The site on this DUF4375 domain-containing protein from Bacteroidota posed a mixed chemical problem: aromatic rings lay among acidic and other polar side chains, so a binder had to cover nonpolar surface without stranding charges. The starting point was a highly charged, two-helix minibinder of 71 residues. All structures and outcomes here were computed, and none was confirmed by experiment.

Target: MKKEELIANIQSAFKDVKLEDGIGLWEAQGIDDYADAKTMLELRKKDERENWNAISYKDISLCASSLSFFDAKGMRFCLPKFLIFDILEQQVVDGTEFYSVDVLFTLGYNLDKEYQKRRFSLLDKTQKESITYYLKYKLNAIENRYEKYSADYGSSLDAVCEDPEYFNLYKILNEWEEILRKDK

Starting binder: REALMELFEAVIEAFRAFEEAAQELDEEDDEDDDDDDDDERRRRRKEREVRRAYREFRRRYRRYWRALERS

## Design 1: both helices and the loop

Where D26Q/D30W/Y54K/R55K was made, predicted affinity slipped. Binder Tyr54 had packed on the target's Asp102 and Phe105, and binder Asp30 had paired with target Lys113. Losing either could have mattered, but the mutant could not be placed reliably, so the cause stayed open. The start remained the incumbent.

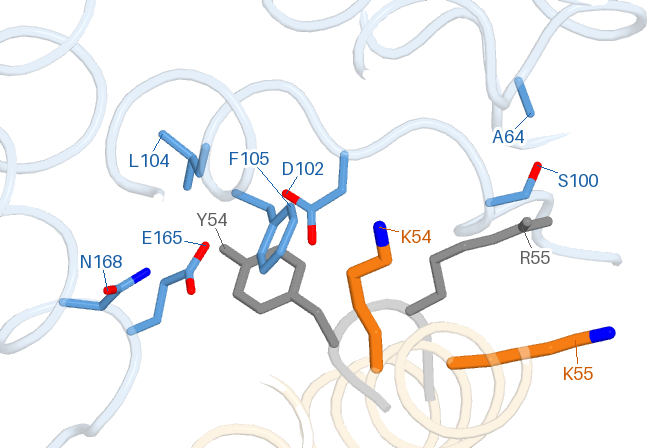
Y54K/R55K near target Asp102 and Phe105, with old side chains gray, new ones orange and target residues blue. The close-ups each come from a single predicted structure, whose polar contacts are dashed; a bond that most other predictions lack is treated as absent in the text.

## Design 2: position 26

With D26N, predicted binding held steady. Binder Asp26 had only grazed the target's Tyr109, Asn110 and Lys113, and the neutral amide stayed similarly peripheral. The charge appeared dispensable, and the incumbent stood.

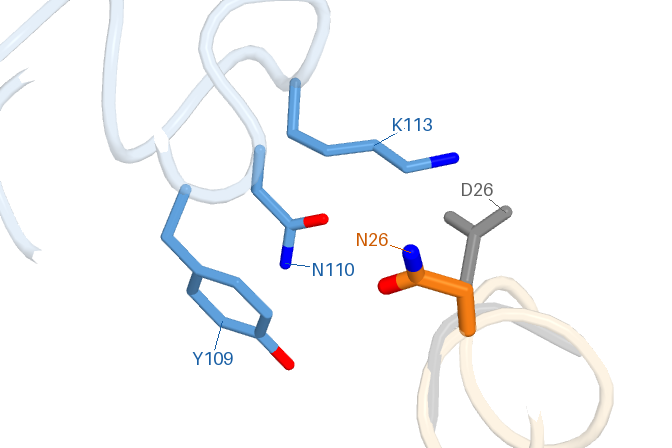
D26N beside target Tyr109, Asn110 and Lys113.

## Design 3: positions 26 and 29

D26E/D29H left an equally good binder in the prediction. The longer acid brushed the target's Tyr109 and Asn110, while the histidine traded a glancing contact with target Lys113 for one with Tyr115. Neither engaged firmly, and neither was kept.

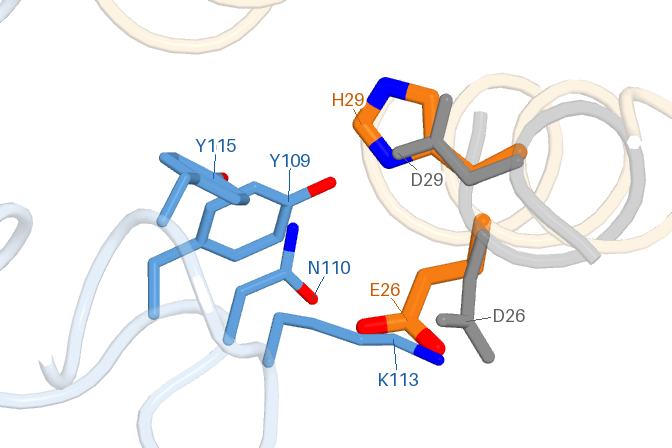
D26E/D29H near target Asn110, Lys113 and Tyr115.

## Design 4: position 50

The helix 2 mutation V50A strengthened predicted binding. Alanine still packed on the target's Phe105, as valine had, while binder Glu47 gained packing on target Ser68 and a salt bridge to Arg119. The smaller side chain may have let the helix settle better against the ring. This became the incumbent.

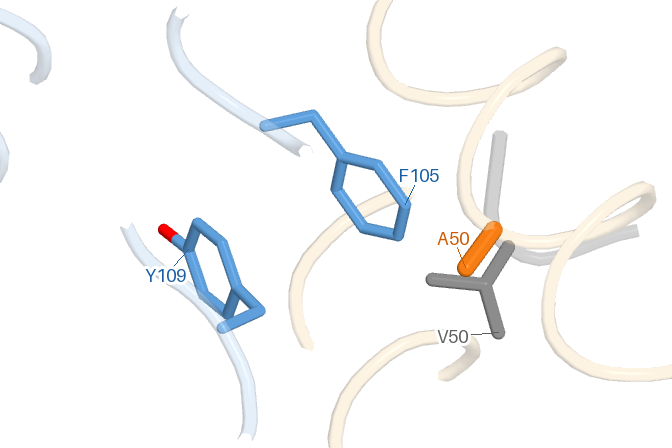
V50A with target Phe105 and Tyr109.

## Design 5: positions 15 and 43

The F15L/R43S mutant looked like a step backward for predicted binding. Leucine preserved packing on the target's Pro164, but serine gave up the arginine's contact with target Tyr115, and binder Ile12 came off Pro164. Reduced packing plausibly outweighed relief from the repulsion between binder Arg43 and target Arg119. The pair was dropped.

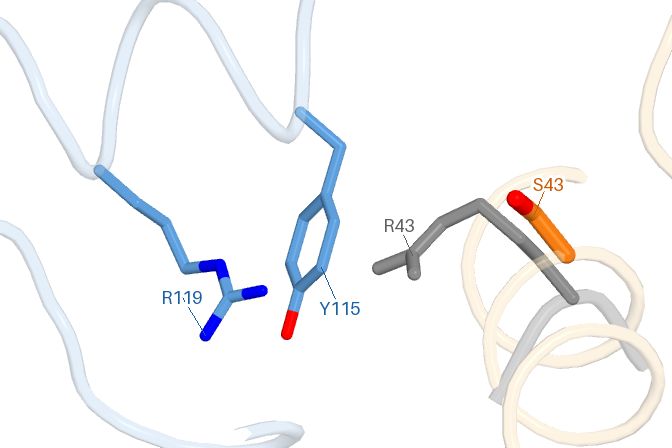
R43S near target Tyr115 and Arg119.

## Design 6: position 47

Where E47A was introduced, computed affinity fell. The glutamate had lain against the target's Ser68 and Phe105 and paired with its Arg119; alanine held no lasting contact. The position seemed to need reach, although this design could not separate packing from charge. The incumbent stayed.

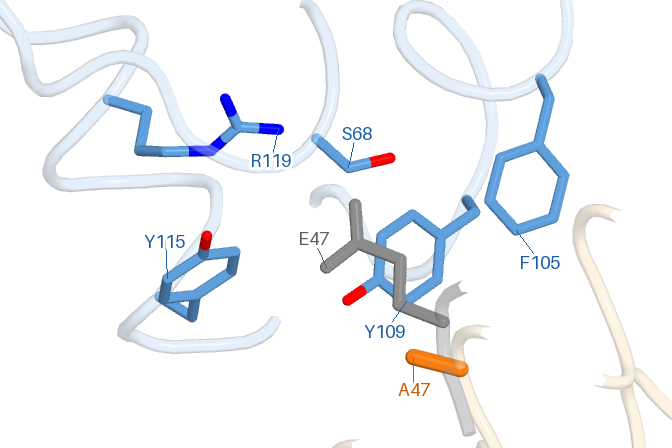
E47A with target Ser68, Phe105 and Arg119.

## Design 7: positions 51 and 66

With R51V/R66K, modelled binding weakened. Binder Arg51 had hydrogen-bonded to the target's Ser68 and Thr106, formed a salt bridge with Asp102 and packed on Phe105. Valine retained only the Phe105 contact, and Lys66 lost the arginine's hydrogen bond to target Tyr99. Dismantling the Arg51 network was the likelier cost, though it was not tested alone. Neither mutation was kept.

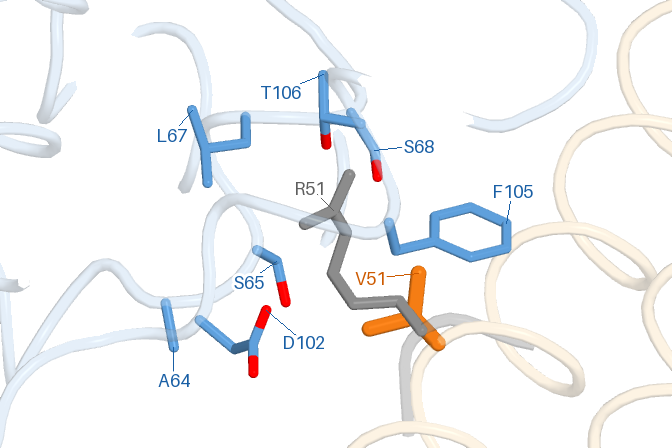
R51V among target Ser68, Asp102, Phe105 and Thr106.

## Design 8: along helix 2 to the C-terminus

R43I/R48K/F57Y/S71Q left predicted binding about as strong as before. In the binder, Ile43 still packed on target Tyr115, Lys48 preserved the salt bridge to target Asp32, and Tyr57 added hydrogen bonding to target Glu165. Gln71 lost only a faint contact with target Tyr153. The replacements largely did their predecessors' jobs, and the incumbent stood.

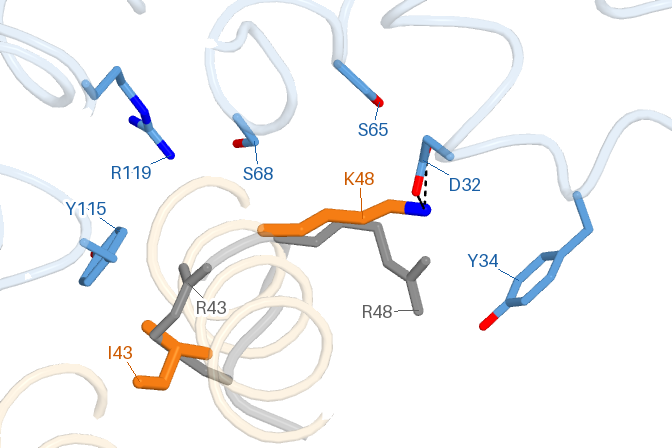
R43I/R48K with target Asp32, Tyr115 and Arg119.

## Design 9: positions 45 and 69

The helix 2 pair R45T/E69D did not shift predicted binding. Threonine skimmed the target's Tyr34 from a previously unengaged position, and aspartate exchanged the glutamate's packing on target Tyr149 for a hydrogen bond. That may have been an even trade; it was not carried forward.

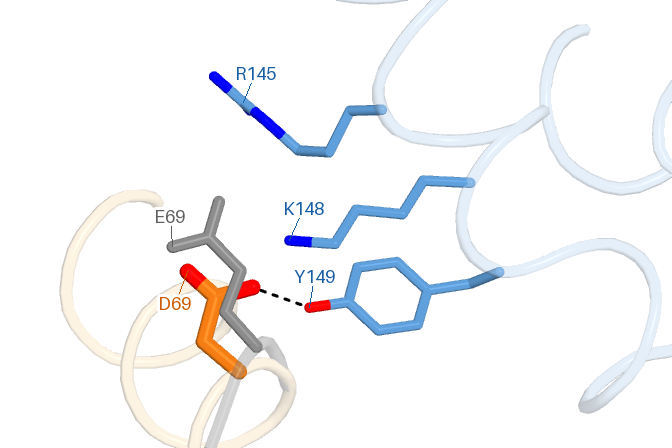
E69D beside target Tyr149.

## Design 10: positions 18 and 29

The F18Y/D29G mutant looked like an improvement in predicted binding. Binder Tyr18 stayed on the target's Phe105 but left Tyr109, which binder Glu47 now packed against and hydrogen-bonded. Glycine surrendered the aspartate's hydrogen bond to target Asn110 and its packing on Lys113 and Tyr115. These mixed changes did not readily explain the gain, but the pair entered the incumbent.

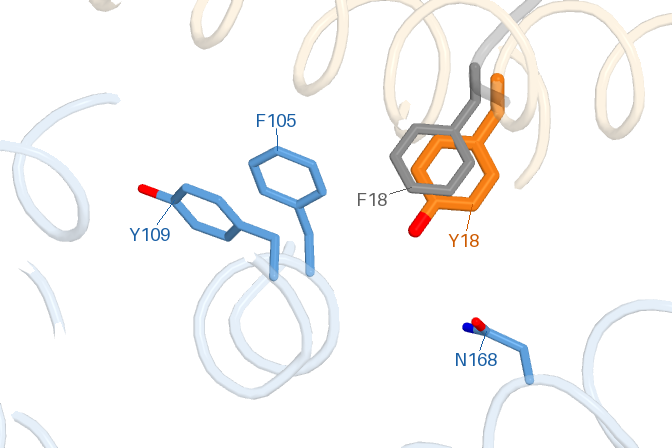
F18Y with target Phe105 and Tyr109.

## Design 11: position 57

Where F57Y was made alone, predicted affinity was preserved. The ring still packed on the target's Pro164 and Glu165, and the new hydroxyl hydrogen-bonded to Glu165. Such bonds replace bonds to water, which may be why they brought no net benefit. Phenylalanine stayed.

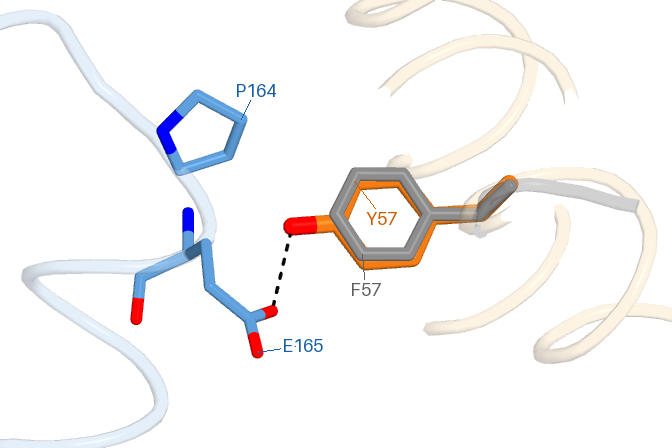
F57Y against target Pro164 and Glu165.

## Design 12: helix 1 and the loop

With I12K/L25F/D26S/G29V, predicted binding improved. Binder Phe25 took over the leucine's packing on target Tyr109, Ser26 replaced an unfavorable approach to target Asp112 with a hydrogen bond to Asn110, and Val29 packed on target Lys113 and Tyr115. Lys12 loosened the isoleucine's hold on target Pro164, but binder Phe8 gained contact there. No single mutation could be credited, and all passed into the incumbent.

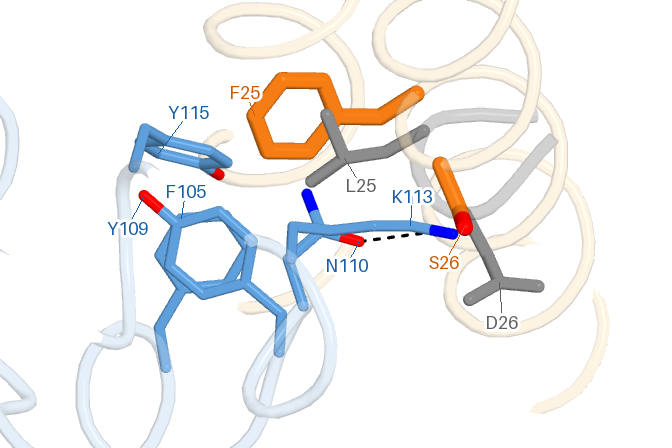
L25F/D26S near target Tyr109, Asn110 and Lys113.

## Design 13: position 61

Y61E left a weaker binder in the prediction. The tyrosine had packed on the target's Asp163 and Glu165 and hydrogen-bonded to Asp163. Glutamate forfeited those interactions and put a negative charge beside both acids, so lost packing and repulsion probably acted together. Tyrosine was retained.

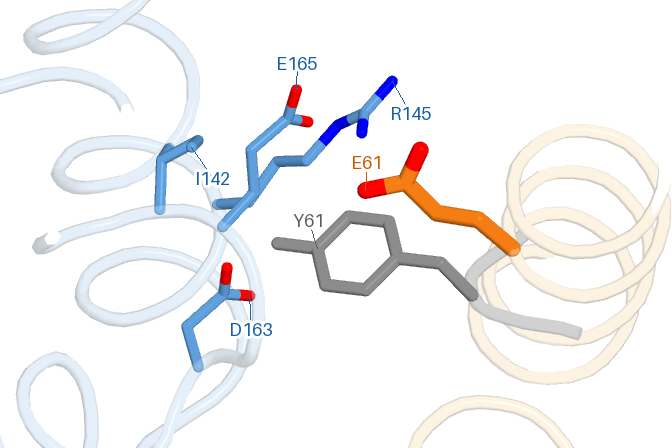
Y61E beside target Asp163 and Glu165.

## Design 14: positions 30 and 47

The loop and helix 2 combination D30P/E47M strengthened modelled binding. Proline gave up the salt bridge to target Lys113. Methionine replaced the glutamate's hydrogen bonds to target Ser68 and Tyr109 with packing on Ser68, Phe69 and Phe105. Read alongside E47A, this suggested that position 47 benefited from a long side chain and needed no charge, although proline may also have helped by restraining the loop. This became the incumbent.

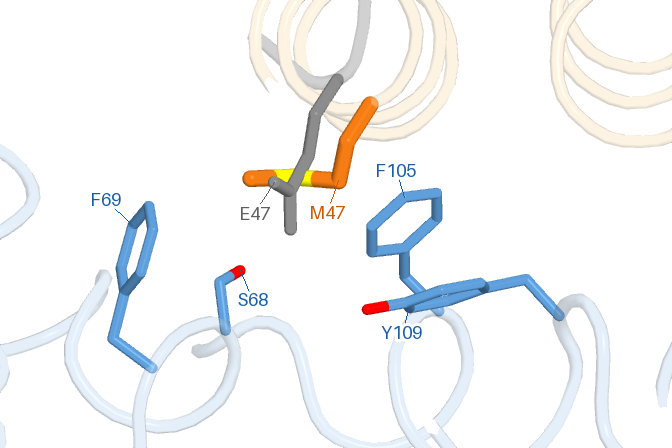
E47M among target Ser68, Phe69 and Phe105.

## Design 15: the loop and helix 2

The E31K/R44L/R45A/R58S mutant looked like a wash for predicted binding. Binder positions 31 and 45 had little or no contact before or after. Leucine kept the packing of binder Arg44 on target Phe69 but lost its hydrogen bond to the target's Ile31 backbone. Serine abandoned binder Arg58's hydrogen bond to target Ser100 and salt bridge to Glu165. Those polar contacts seemed expendable in this combination, and the incumbent stood.

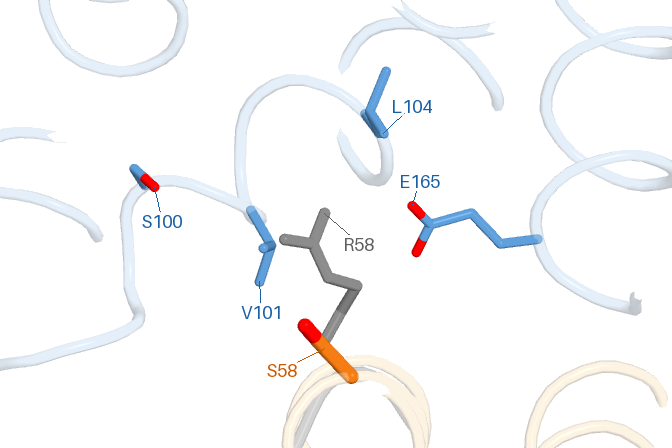
R58S near target Ser100 and Glu165.

## What the target wanted

Design 14 was the best overall, with far stronger predicted binding than the start and a confidently modelled interface. It carried I12K/F18Y/L25F/D26S/D29V/D30P/E47M/V50A.

Final binder: REALMELFEAVKEAFRAYEEAAQEFSEEVPEDDDDDDDDERRRRRKMREARRAYREFRRRYRRYWRALERS

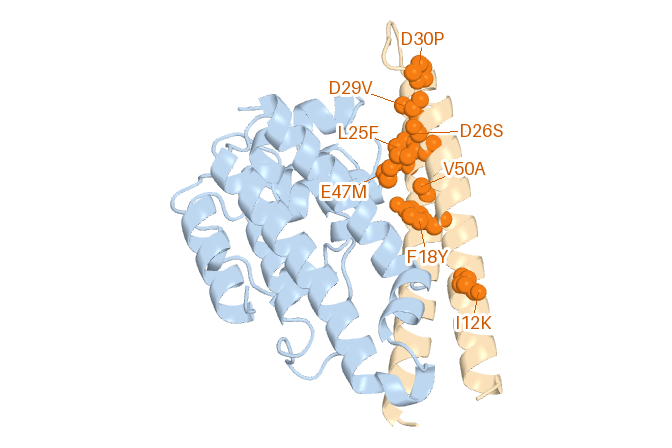
The final complex, with the target pale blue, the binder pale orange and side chains that differ from the start as orange spheres.

The predictions favored close packing around the target's Phe105, supplied by a small residue at binder position 50, a long one such as methionine at 47, and aromatic rings at 18 and 54. Binder Arg51 joined this patch to target Asp32 and Ser68, while either arginine or lysine at 48 paired with Asp32. Nearby, binder Phe25, Ser26 and Val29 were favored as part of a group facing target Tyr109, Asn110 and Lys113.

Farther along, binder Phe8, Val11, Phe15 and Phe57 covered target Pro164, and binder Tyr61 offered a neutral ring and hydrogen-bond donor to target Asp163 and Glu165. Binder Trp65 and Leu68 rested on target Tyr149 and Tyr153, though neither was varied.

The predictions argued most directly against an acid at binder position 61 and truncation at 47. Replacing Arg51 or Tyr54, or shrinking Phe15 and Arg43 together, also looked risky, on evidence from combined mutations only. An added hydroxyl at 57 or a simple charge change at 26 offered little predicted benefit.